Substitutions in a minibinder for an ATP synthase epsilon chain

The target is the epsilon chain of the sodium ion specific ATP synthase from Acetobacterium.

Target sequence: MAETFRLKIIAPTGVFFDDDIERVVIRGIEGELAILAEHTPLTTNVAIGTFNIIFADKKKKNGTLLGGIATINPRETIILTDAAEWPEEIDIKRAQEAKERALKRIHDDKFDTARARAALERAIARINSKENV

Starting binder: DPNRVTRAQVLDFAGRVMRAVAASEGLTPEQKDDIDFLLYSLEDLAPPGHSVSKATADQIIRDIGKVDPDMGAVAQRALDEVR

Modelled complex:
Amino acid sequence: MAETFRLKIIAPTGVFFDDDIERVVIRGIEGELAILAEHTPLTTNVAIGTFNIIFADKKKKNGTLLGGIATINPRETIILTDAAEWPEEIDIKRAQEAKERALKRIHDDKFDTARARAALERAIARINSKENV
Amino acid sequence: DPNRVTRAQVLDFAGRVMRAVAASEGLTPEQKDDIDFLLYSLEDLAPPGHSVSKATADQIIRDIGKVDPDMGAVAQRALDEVR
């Protein structure tokens, strides 16, 4: 039987997600991090990227996290994020344009490289969430 | 919250700055596109139902000022007015 835990995704403006799930995959600092019930306690940064949820009934949900902190415990994980988005909230054409505009700027001496790279990461995460890649 | 800028405030702010950009006779097309990108990036950090930190908004204003100092001053006034 698939064991579940509580996942909460919270932004400064309120609760984005609060339910029992089987598994969530997020982007950590060194790559993907899979979180299941009875995970060893851990606090870690959440990178800009997708999240992917599997429920006990095997239904799936995915979306975008724009960074944050995950506090992981055996029965509960709380993700504090600056923003989270469902795929239906994403304008794919806008995200594609943002990717191009960011790429133009990541090597531009007049522009903050870190800001351009973050904008690129947001665009890629949104495209991936929308295209399920 | 004095440390947050709401999405509505971000959109109002961006509109004010872009109207000033459009009225400017001294900006190159590249400078206008750079300022538009910076404002788009700020909006992008506050999707519907979200906000952005004031510190992030302040950093965007500093970057606008690096493109054009006069427009940086306009952007600072615009942020002050929407808050």

The structures and binding effects described here, however plausible, are computed predictions rather than measurements.

Problem. In binder helix 2, D36 and E43 form salt bridges with target R101 and R94, respectively. What do D36->E and E43->R do to the strength of the complex?

Solution. They are predicted to weaken it greatly, leaving no reliable binding position, so the starting design stays. Charge repulsion from target R94 may contribute.

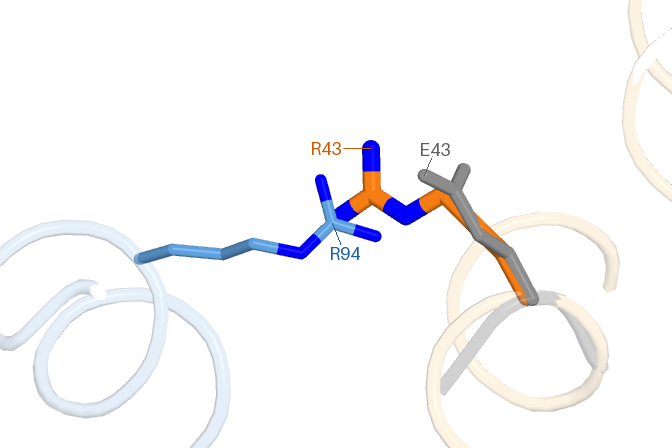
E43->R beside target R94, with the variant laid onto the earlier pose (old side chain gray, new orange, target blue). These views use one predicted model apiece and draw its polar contacts as dashes; only those that persist from model to model count as bonds in the text.

Problem. In binder helix 2, D34 pairs with target R105, while F37 lies against target R101, A102, R105 and F111. Would a design with D34->W and F37->D outcompete the starting binder?

Solution. No, it is predicted to lose badly, and its placement is uncertain. Aspartate probably cannot replace the ring's nonpolar packing, though tryptophan may also hurt.

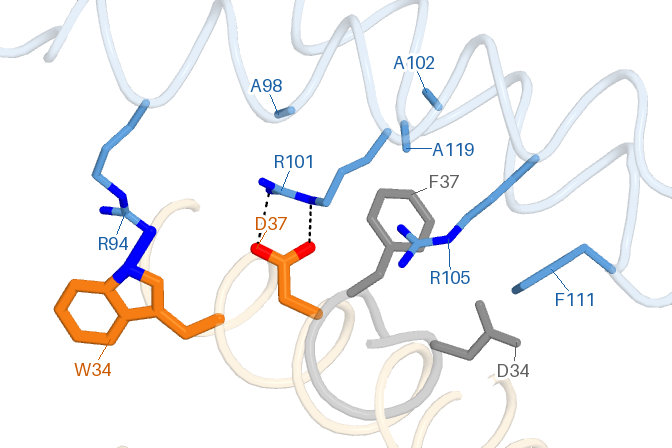
F37->D and D34->W near target R101, A102, R105 and F111.

Problem. Binder L45, in helix 2, rests against target R122, and the backbone of binder loop residue G49 hydrogen-bonds to target T13. Evaluate how L45->Y and G49->A affect this binder.

Solution. The design is expected to underperform severely, with no dependable model of the complex. Tyrosine may be too bulky, or the loop may need glycine's flexibility.

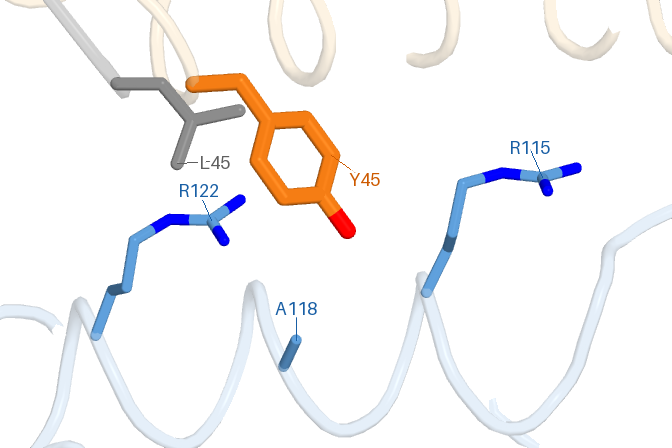
L45->Y near target R115, A118 and R122.

Problem. Binder loop residue H50 touches target A83 and hydrogen-bonds to the backbone of target A84. Binder Q59, in helix 3, grazes target R115. Do H50->L and Q59->W make the association less stable?

Solution. Yes, predicted stability falls. L50 now meets target P12 and W59 leans on target R115, but binder Y40 loses its hydrogen bond to target R94. Giving up histidine's contacts may be part of the cost.

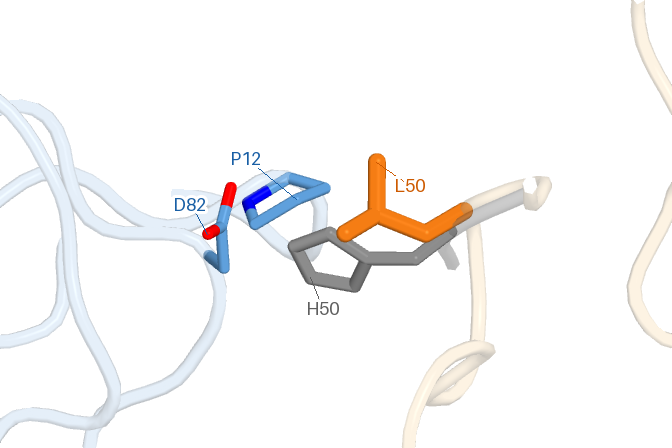
H50->L near target P12 and D82, with the old binder laid onto the new pose.

Problem. Binder F37 sits among target R101, A102, R105 and F111, and binder loop residue P47 touches target A83 and E85. Is binding diminished with F37->G and P47->K?

Solution. Yes, predicted binding drops sharply, and no trustworthy arrangement emerges. Glycine removes the ring and may loosen helix 2, while losing proline may relax the loop.

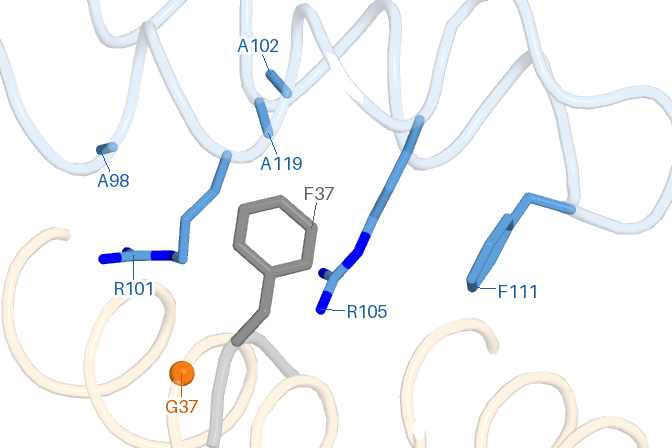
F37->G near target R101, A102, R105 and F111.

Problem. In binder helix 2, L38 contacts target F111 and L45 contacts target R122. Characterise the binding outcome of L38->F and L45->F.

Solution. Predicted binding is greatly impaired, and the binder cannot be placed reliably. One or both sites may lack room for a rigid ring.

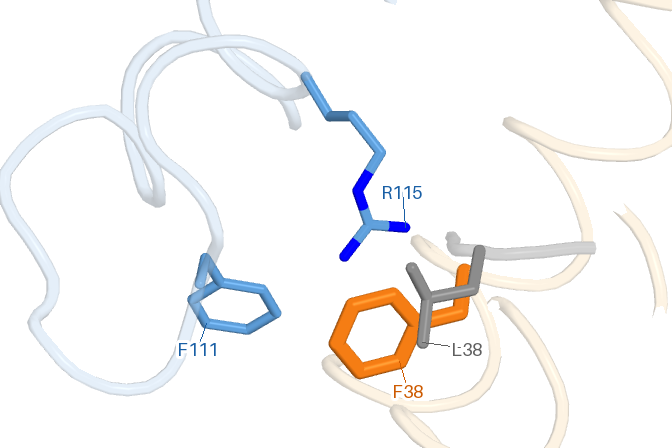
L38->F near target F111 and R115.

Problem. Binder D34 forms a salt bridge with target R105, while binder M71, in helix 4, makes no lasting target contact. What do D34->S and M71->I do to the strength of the complex?

Solution. They are predicted to strengthen it, and both carry forward. S34 only brushes target R105 and F111, and binder F37 trades target A102 and F111 for R115 and A116. The salt bridge appears dispensable and the repacking may help, but neither substitution can be credited alone.

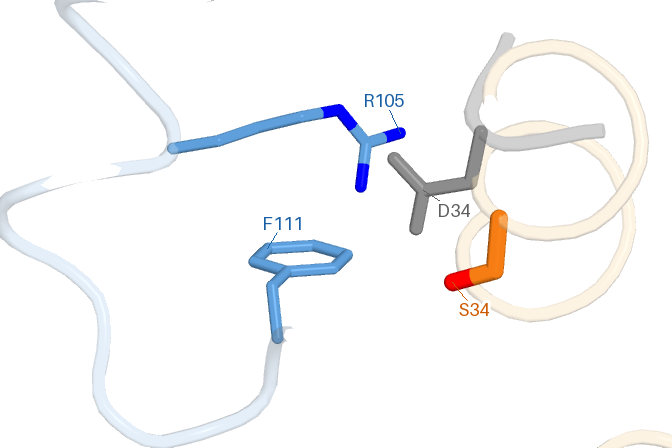
D34->S near target R105 and F111.

Problem. Binder Y40, in helix 2, lies against target R94 and A98 and hydrogen-bonds to the former. Binder H50 holds target A83 and A84. Would a design with Y40->D and H50->Y outcompete the best design so far?

Solution. No, it is expected to lose heavily, and its contacts are unresolved. Aspartate may sacrifice useful packing, and tyrosine may crowd the loop.

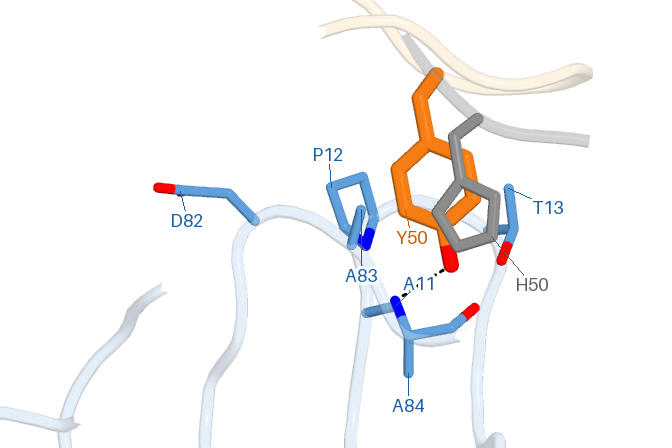
H50->Y near target A11, P12, A83 and A84.

Problem. Binder F37 contacts target R101, R105, R115 and A116. Further along helix 2, D44 forms salt bridges with target R94, R122 and R126. Evaluate F37->T and D44->E against the best design so far.

Solution. The design is predicted to fall far short, without a convincing fit. Threonine probably covers too little surface, and the longer glutamate may misplace its charge.

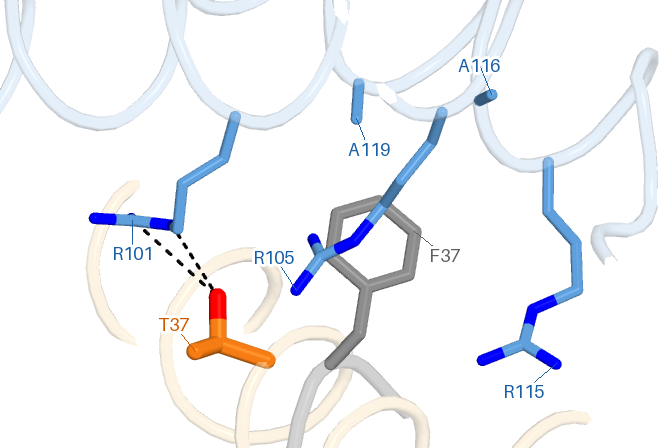
F37->T near target R101, R105, R115 and A116.

Problem. In binder helix 2, E30 just reaches target K110 and L45 rests on target R122. Do E30->D and L45->A make the association less stable?

Solution. Yes, the modelled association is less stable. D30 skims target R105, A45 only grazes target L66 and R122, and binder F37 and L38 lose their packing against target R115. Alanine may be too short here.

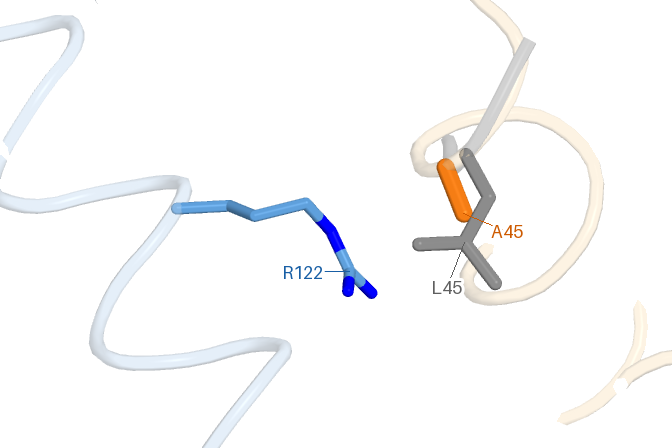
L45->A beside target R122.

Problem. Binder L45 meets target R122, and binder H50 meets target A83 and A84. Is binding diminished with L45->Q and H50->M?

Solution. No, predicted binding is enhanced, and both substitutions are kept. Q45 preserves the contact with target R122, while M50 nestles among target A11, F16, A83 and A84. Flexible methionine plausibly suits this nonpolar patch, though glutamine may contribute. Binder F37 loses its packing against target R115 and A116, so those contacts seem optional.

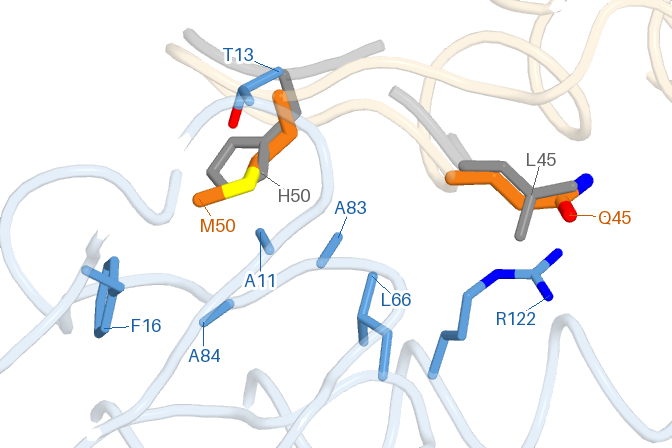
H50->M and L45->Q near target A11, F16, A83, A84 and R122.

Problem. Binder R4, in strand 1, touches target P12, and binder S34 brushes target R105 and F111. Characterise the binding outcome of R4->Y and S34->W.

Solution. Predicted binding is severely impaired. Y4 still touches target P12, and W34 lies against target K110 and F111. However, binder E30 approaches the like-charged target D108, and binder D33 loses a backbone hydrogen bond to target R101. Tryptophan's bulk may shift helix 2.

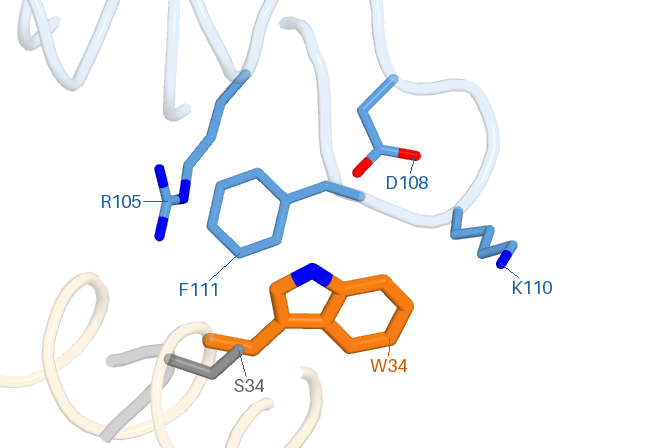
S34->W near target R105, D108, K110 and F111.

Problem. Binder E43 pairs with target R94, and binder I60, in helix 3, leans on target R115. What do E43->D and I60->W do to the strength of the complex?

Solution. They are expected to weaken it greatly, and the binding geometry becomes uncertain. The shorter acid may not reach its partner, or tryptophan may crowd target R115.

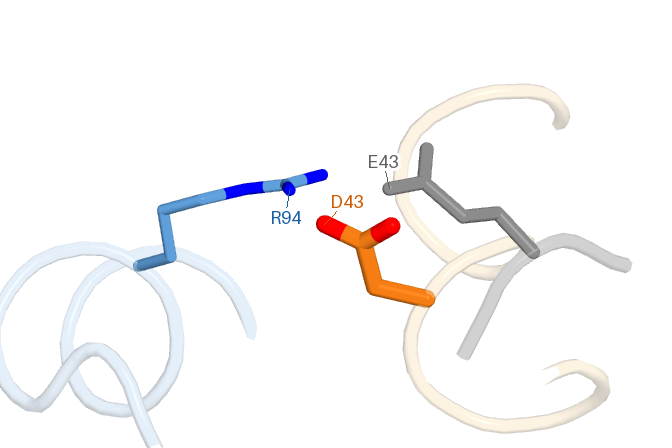
E43->D beside target R94, with the variant laid onto the earlier pose.

Problem. Binder M18, in helix 1, has no consistent target contact, while binder S41, in helix 2, touches target R115. Would a design with M18->R and S41->D outcompete the best design so far?

Solution. Yes, it is predicted to, and both substitutions carry forward. D41 adds salt bridges to target R115 and R122, although binder D33 lets go of target R101. An acid between two arginines is a plausible explanation, but R18, also without lasting target contact, could help indirectly.

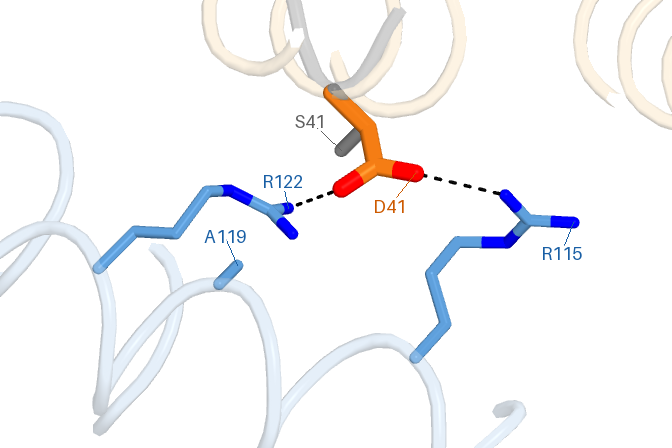
S41->D near target R115, A119 and R122.

Problem. In the binder loop, P48 grazes target E89, and M50 sits among target A11, F16, A83 and A84. Evaluate P48->R and M50->T against the best design so far.

Solution. The design is predicted to underperform by a wide margin. R48 hydrogen-bonds to the backbone of target E89, but T50 retains only target A83. Lost nonpolar packing, perhaps with a looser loop, probably outweighs the new bond.

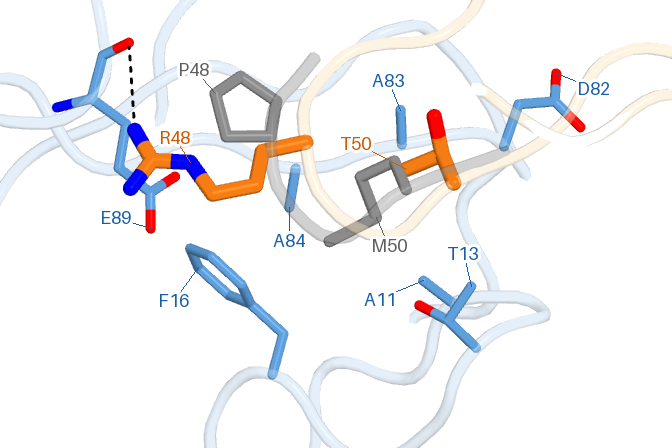
M50->T and P48->R near target A11, F16, A83, A84 and E89.

Problem. Binder D41 bridges target R115 and R122, and binder Q59 lightly touches target R115. Do D41->N and Q59->V make the association less stable?

Solution. Yes, computed stability declines. N41 touches target R115 and hydrogen-bonds to target R122, but both salt bridges are gone, while V59 remains marginal. This suggests the charge matters, though the paired substitution prevents certainty.

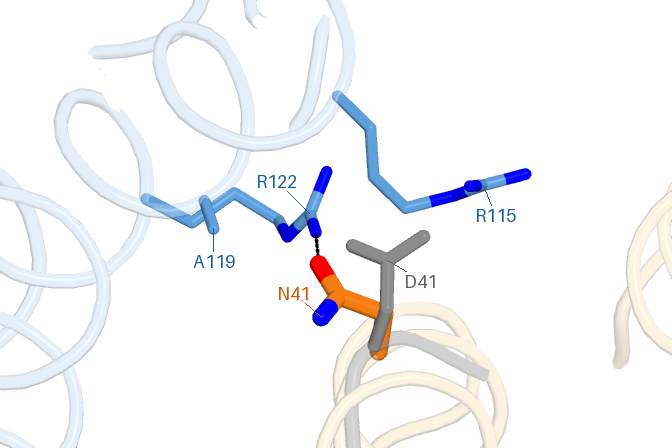
D41->N near target R115, A119 and R122.

The best design overall combines M18->R, D34->S, S41->D, L45->Q, H50->M and M71->I. It is predicted to bind far better than the start, with a confidently modelled interface.

Final binder: DPNRVTRAQVLDFAGRVRRAVAASEGLTPEQKDSIDFLLYDLEDQAPPGMSVSKATADQIIRDIGKVDPDIGAVAQRALDEVR

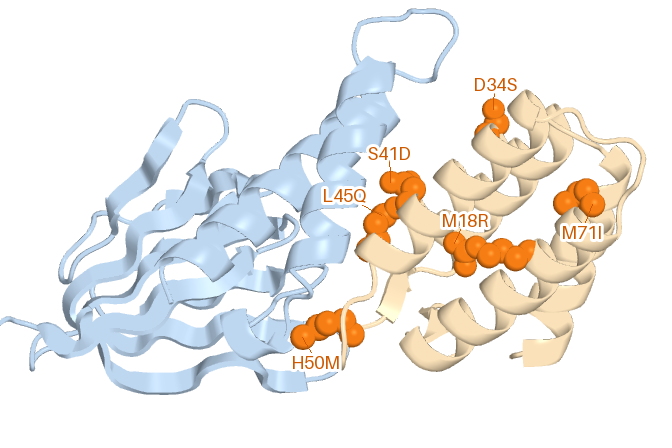
The final complex, with the target pale blue, the binder pale orange and side chains that differ from the start as orange spheres.

The predictions favor a binder whose helix 2 meets the target's arginines with both charge and packing. Acids at binder positions 33, 41, 43 and 44, joined by 63 in helix 3, supply salt bridges, while F37, L38 and Y40 lie against the arginines. The favored binder also has a small residue at 34, a medium-sized chain such as glutamine at 45, and a loop retaining P47, P48 and G49, with methionine at 50 reaching the target's nonpolar patch around F16 and A83.

Because substitutions come in pairs, individual preferences remain inferences. With that caution, the predictions disfavor removing the binder's rings at 37 or 40, adding aromatic bulk at 34, 38, 45 or 60, neutralising 41, shortening or reversing the acid at 43, and placing leucine, tyrosine or threonine at 50.